Student: The target is antibiotic biosynthesis monooxygenase from Actinomycetes: MPYVHVAHTPGQSLADYRAVAAEAVGDDPPQGLLVSIAGDADGALHTVDVWDSQASADRFAAERLFPAFQKTGRGPGAEATYVVFETDQVSLDGGAR

The starting minibinder is: DKTKYEFIKIEEEDKTILIFKQLTIKEENGIIKYILIIFTIIYDKKTGKSKRIIRTITREELN

This is the structural model for those sequences.
């Protein structure tokens, strides 16, 4: 079942996101990632990532993302907030009618 | 804000235990605030499912 991860990270920017992504992803897209959206708004980084499963998201975090935060030092701070949920309501091309 | 990260992986026969520590140090109005957030992921190798546990510990001291 698709797994959605929404993050709001005050004090971070797209530049921080890109630096972490260069380390965590590079030219090797993570398995199971369906949608990845990142943007700056009001002094915070906002991300939406949709995965084919929670297991895929957790595998990426464990194997690639958390080590990248440690290596770069450009991860989230204490004010970061997260919303996670599973859903089958994912539409990318104008939606199902 | 200064945030430091530590990642620890513990491999076992039937599971992987992943510990991600996030320490933020803030100084405001002569008070030093330490905020430690610990993310623990327990990955079950048989089912491919995981469990997340988040713990936050805060301390304050005069500067």
């Amino acid at each position: 079942m698709p797994y959605v991860h929404v993050a709001h990270t005050p004090g971070q920017s797209l530049a921080d996101y890109r630096a972490v992504a260069a380390e965590a992803v590079g030219d090797d897209p993570p398995q199971g990632l369906l949608v990845s959206i990142a943007g700056d708004a009001d002094g915070a980084l906002h991300t939406v990532d949709v995965w084919d499963s929670q297991a895929s998201a957790d595998r990426f975090a464990a194997e690639r993302l958390f080590p990248a935060f440690q290596k770069t030092g450009r991860g989230p701070g204490a004010e970061a907030t997260y919303v996670v949920f599973e859903t089958d309501q994912v539409s990318l091309d104008g939606g199902a009618r | 804000d200064k945030t430091k990260y530590e990642f620890i992986k513990i491999e076992e026969e039937d599971k992987t235990i992943l510990i991600f520590k996030q320490l933020t140090i803030k100084e405001e109005n002569g008070i030093i605030k330490y905020i430690l957030i610990i993310f623990t992921i327990i990955y079950d190798k048989k089912t491919g499912k995981s469990k997340r546990i988040i713990r936050t510990i805060t301390r304050e001291e005069l500067n």

Every structure and outcome discussed here is a prediction, and none comes from a measurement. What does L18T do to the binder?

Tutor: L18T ranks far higher than the start and becomes the baseline. Both side chains touch target A62 from the binder's second strand. With threonine, binder F39 reaches target F66 and binder I41 reaches A62, while binder F7 leaves A62 and binder Q22 loses its hydrogen bond to the target P76 backbone. The smaller side chain, which suits a strand well, may let the sheet settle closer to the target's helical surface.

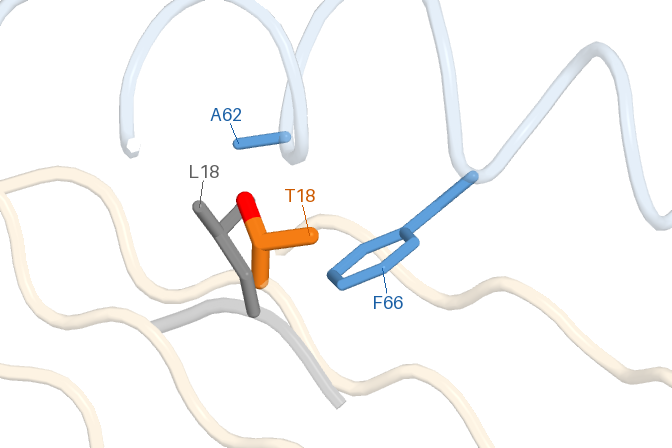
L18T beside target A62 and F66, with the old side chain in gray, the new one in orange and target residues in blue. These views use one predicted model apiece and draw its polar contacts as dashes; a bond that most other predictions lack is treated as absent in the text.

Student: What about adding F7L+F39T?

Tutor: The modelled interaction gets stronger, so both substitutions carry forward. Binder L7 still lies against target F66 and P67, though without the backbone hydrogen bond to Q70, and binder T39 still touches F66. Binder Q22 shifts its hydrogen bond from the backbone of target G77 to that of P76. Neither ring seems essential, but I cannot say which substitution brings the gain.

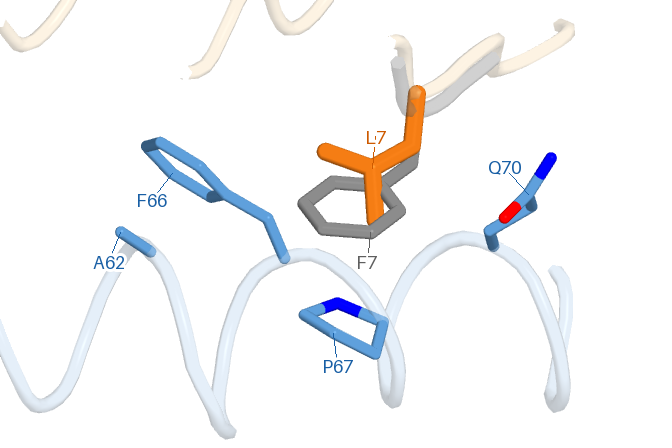
F7L with target A62, F66, P67 and Q70.

Student: How does L7H+F20L+R52N compare?

Tutor: It ranks far lower than the baseline. Binder position 7 trades target P67 for A61, and position 20 trades target F69 for Y82. The salt bridge from binder R52 to target D58 gives way to a hydrogen bond with the Y82 backbone, and binder T24 loses its bond to target A78. The new partners suggest a shifted pose, with no single substitution clearly responsible.

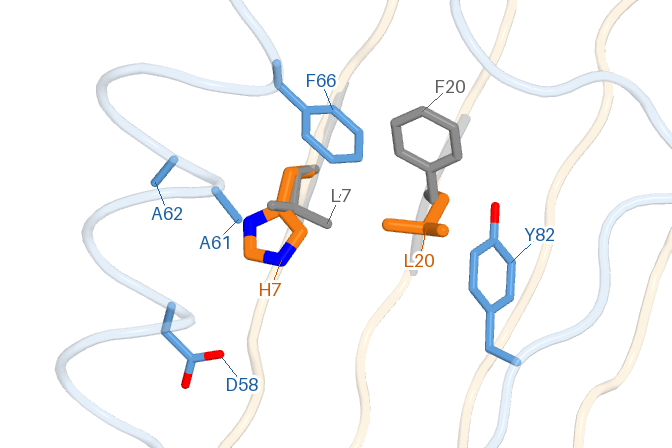
L7H+F20L with target D58, A61, A62, F66 and Y82, the old binder overlaid on the new pose.

Student: And T18M?

Tutor: T18M is expected to hurt a great deal, so threonine stays. Methionine still touches target A62, and binder T3 loses contact with target G77, which hardly explains so large a drop. Since leucine and methionine both trail threonine, I infer that the space beside A62 favors a short side chain.

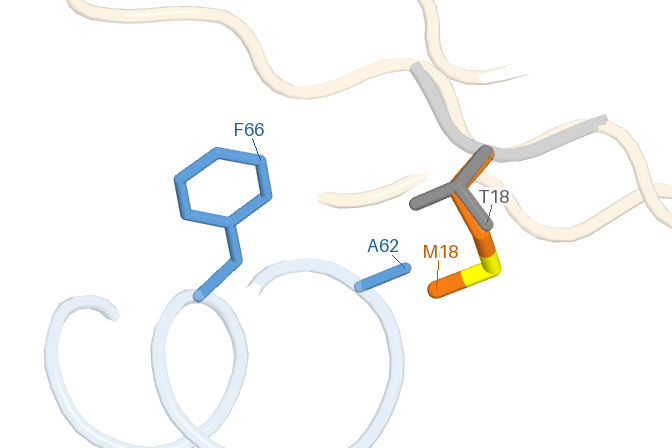
T18M next to target A62 and F66.

Student: What happens with L7K+I35T+I41M?

Tutor: This mutant ranks far lower, and it cannot be placed reliably on the target. In the baseline, binder L7 covers target F66 and P67, binder I35 meets target A78, and binder I41 meets target D58 and F66. Adding charge, polarity and flexibility at these nonpolar contacts could undermine them, but the effects cannot be separated.

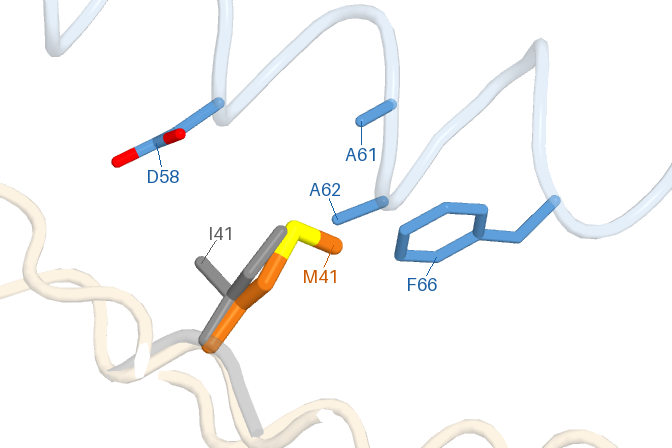
I41M with target D58, A61, A62 and F66, the mutant overlaid on the baseline pose.

Student: Where does D1S+I41F land?

Tutor: It ranks lower and is set aside. D1S removes a negative charge from a binder loop near target E79, which should ease repulsion. Binder F41 adds contacts with target A61 and A62, but binder L7 loses target F66 and binder K26 loses its salt bridge to E79. The bulky ring may gain its contacts at the expense of others, though this pair does not isolate it.

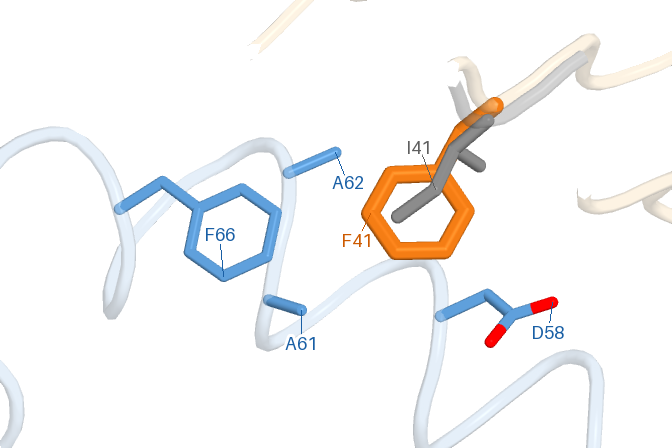
I41F among target D58, A61, A62 and F66.

Student: What does F20I do alone?

Tutor: The modelled interaction gets much weaker, and no dependable pose emerges. Binder F20, on the second strand, normally rests against target F66 and F69. Isoleucine is also hydrophobic, but it probably lacks the reach and flat face that fit those aromatic rings.

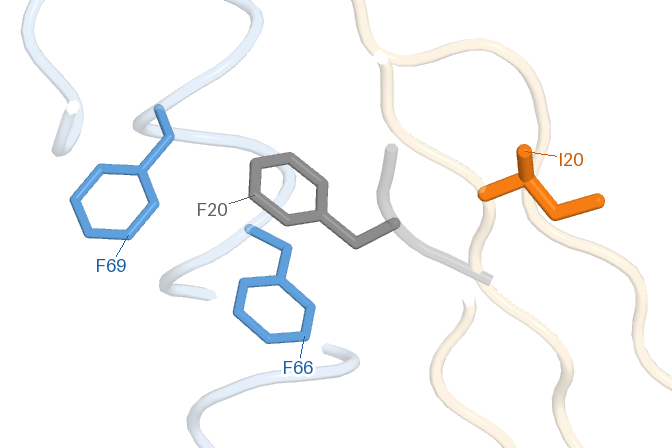
F20I with target F66 and F69, the mutant superimposed on the baseline pose.

Student: And K51R?

Tutor: The ranking is essentially unchanged, and the baseline keeps lysine. Either side chain on the binder's fourth strand only grazes target D58, so exchanging one positive residue for another has little to act on.

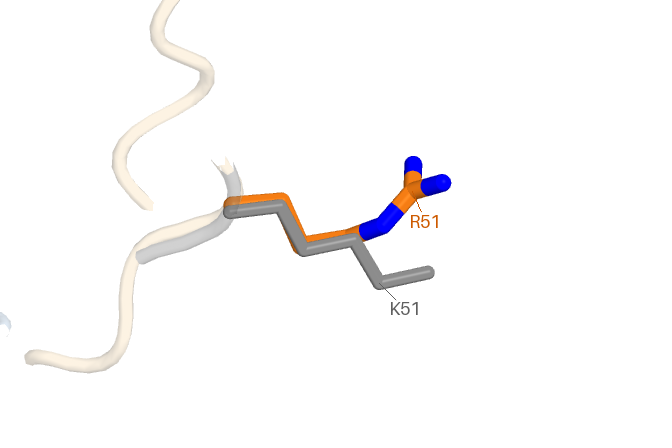
K51R, with no target residue near enough to be drawn.

Student: How does I37Y+I41D fare?

Tutor: It is expected to hurt badly, and its position on the target is uncertain. Binder I37 only brushes target A78 in the baseline, whereas binder I41 sits against target D58 and F66. Aspartate there would replace a nonpolar contact with a negative charge beside D58. That is a plausible cause, although the larger tyrosine may contribute.

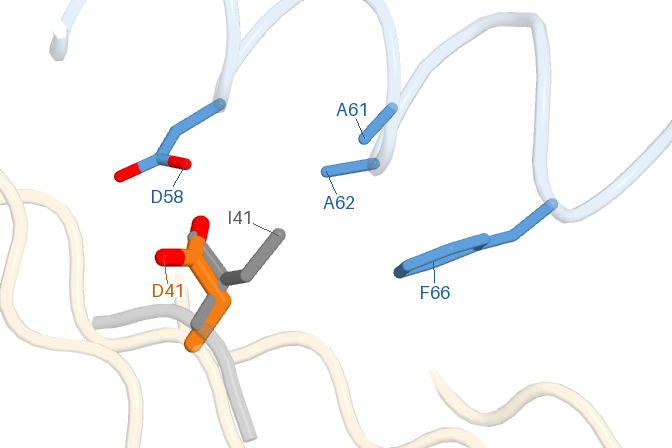
I41D with target D58, A61, A62 and F66, the mutant placed in the baseline pose.

Student: What about D1S+T39F+S50T?

Tutor: This mutant ranks higher and becomes the baseline. Binder T50 keeps serine's hydrogen bond to target D58 and also touches A55, presumably through its extra methyl group. Binder S1 removes the like charge near target E79, and the restored binder F39 lies against target F66. Elsewhere, binder I41 regains target A62, and binder Q22 moves its hydrogen bond back to target G77. Any of the substitutions could contribute.

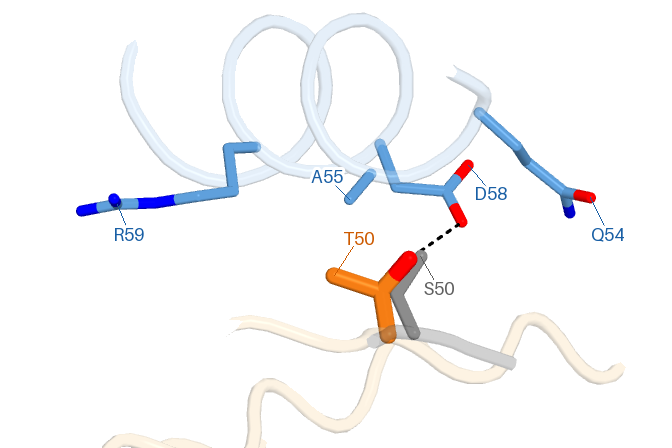
S50T with target Q54, A55, D58 and R59.

Student: From there, what does F39H+T50S+T58E do?

Tutor: The modelled interaction gets weaker, so none is kept. Binder S50 still bonds to target D58 but no longer reaches A55, and binder Q22 fits less snugly against target G77. Binder H39 meets target F66 with a more polar ring, while binder position 58 has no lasting contact either way. This fits a preference for T50 without proving it.

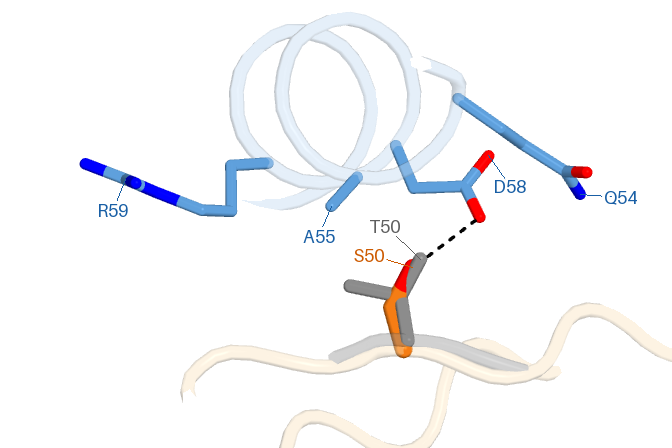
T50S with target Q54, A55, D58 and R59.

Student: And E6R+R52Q?

Tutor: It ranks about level, and the baseline stands. Binder position 6 hardly reaches target Q70 with either charge. Binder Q52 replaces the salt bridge to target D58 with a hydrogen bond. Binder L7 gains a backbone bond to Q70, while binder Y43 loses its bond to target R59, so the changes may offset one another.

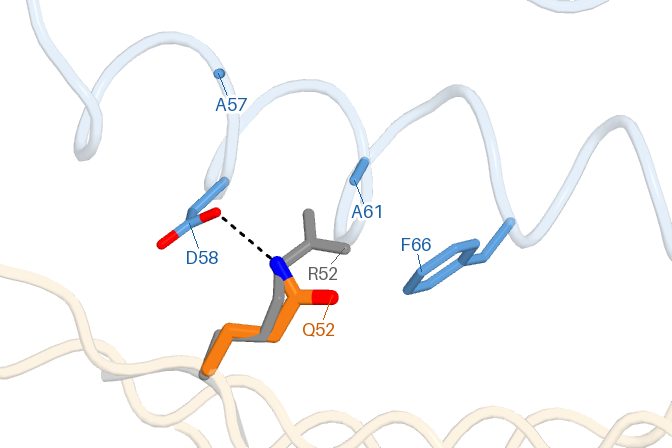
R52Q near target A57, D58, A61 and F66.

Student: What is predicted for I41E?

Tutor: I41E ranks far lower. Glutamate gives up isoleucine's contacts with target A62 and F66 and brings a negative charge close to target D58. Binder T50 also loses target A55 and its hydrogen bond to D58, and binder Y43 no longer rests against target R59. Repulsion and lost hydrophobic contact probably act together, in keeping with the earlier mutant containing I41D.

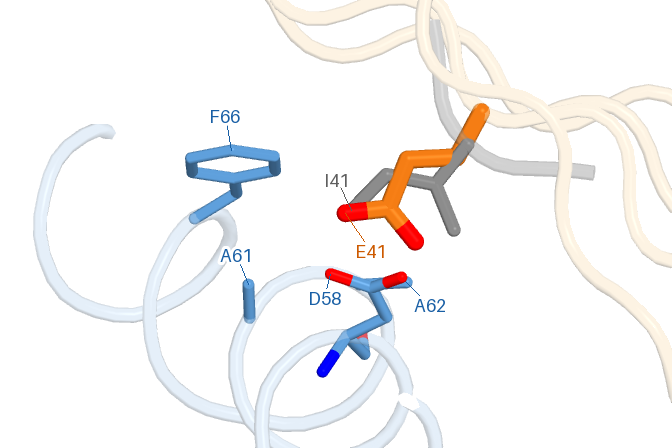
I41E with target D58, A61, A62 and F66.

Student: How about L7I+F39Y+T40I?

Tutor: It is expected to make little difference and is not carried forward. Binder I7 retains target F66 and P67 and adds Q70, and binder Y39 keeps an aromatic ring against F66. Binder position 40 makes no consistent contact before or after. These conservative changes at the interface appear to be tolerated.

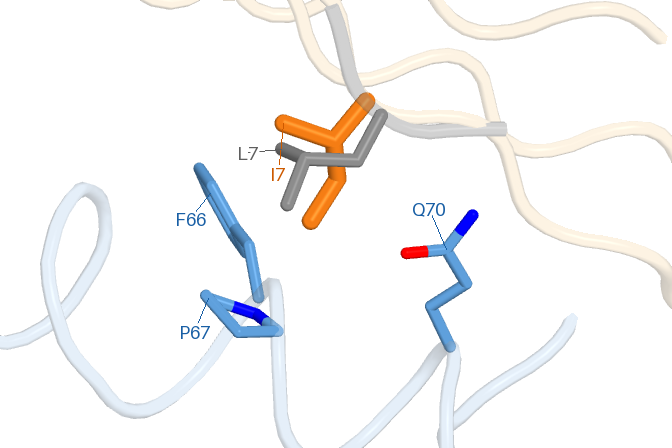
L7I beside target F66, P67 and Q70.

Student: What does R52N do by itself?

Tutor: The modelled interaction stays about as strong, and arginine is retained. Binder N52 touches target D58 and hydrogen-bonds to it, apparently an adequate substitute for the salt bridge. This suggests that the drop with L7H+F20L+R52N owes more to the other substitutions, although the baseline differs.

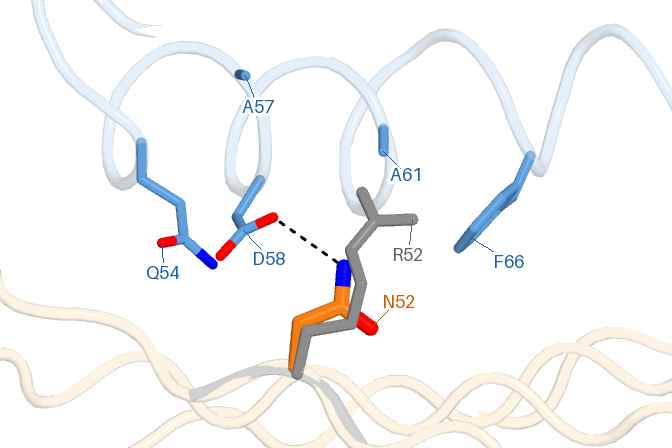
R52N with target Q54, A57, D58, A61 and F66.

Student: And F20M?

Tutor: F20M ranks far lower, with no trustworthy placement on the target. Methionine is long and nonpolar, yet like isoleucine it seems unable to replace the binder's ring against target F66 and F69. Aromatic shape probably matters here beyond hydrophobicity.

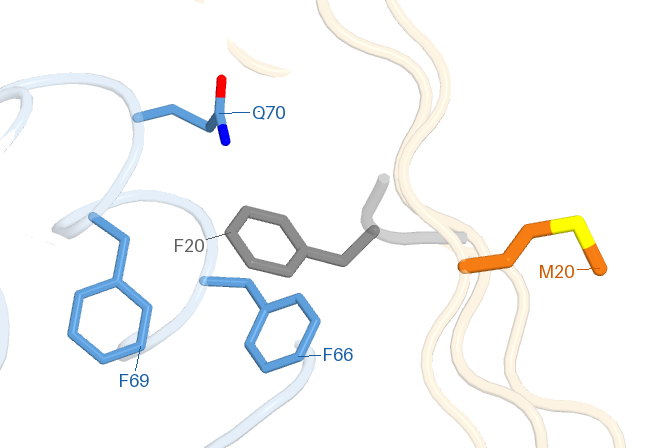
F20M with target F66, F69 and Q70, the mutant overlaid on the baseline pose.

Student: Which design ranks highest overall?

Tutor: The one carrying D1S+F7L+L18T+S50T relative to the start. It ranks far above the starting design, and its interface is predicted with confidence: SKTKYELIKIEEEDKTITIFKQLTIKEENGIIKYILIIFTIIYDKKTGKTKRIIRTITREELN

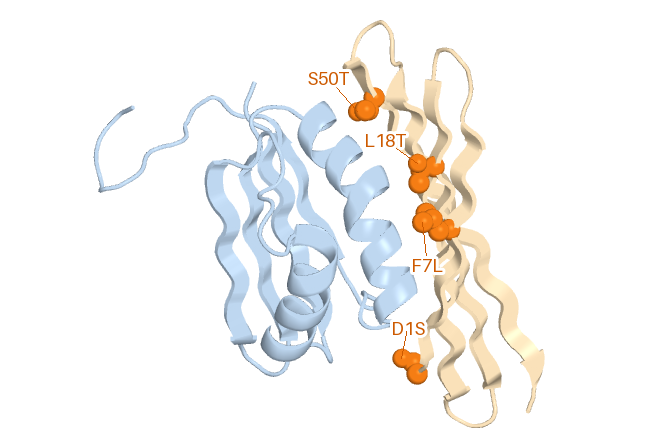
The final complex, with the target in pale blue, the binder in pale orange and side chains that differ from the start as orange spheres.

Student: So what does this target want from a binder?

Tutor: The predictions favor a sheet with a hydrophobic face over target A62, F66, P67 and F69. The clearest preferences in the binder are phenylalanine at 20, a small threonine at 18 and nonpolar isoleucine at 41. Around them, leucine or isoleucine suits position 7, and phenylalanine or tyrosine suits 39, where threonine is also tolerated.

Beside target D58, they favor hydrogen-bond donors: binder T50, which also reaches target A55, and arginine, glutamine or asparagine at binder position 52. Binder Y5, Q22 and T24 bond to the backbone of the target loop from G75 to A78, though no mutant tests them.

The predictions argue against losing the ring at binder position 20, placing a long side chain at 18 or putting an acid at 41. Extra bulk at 41 and polar or charged residues at 7 also look unfavorable, but that evidence comes only from combined substitutions.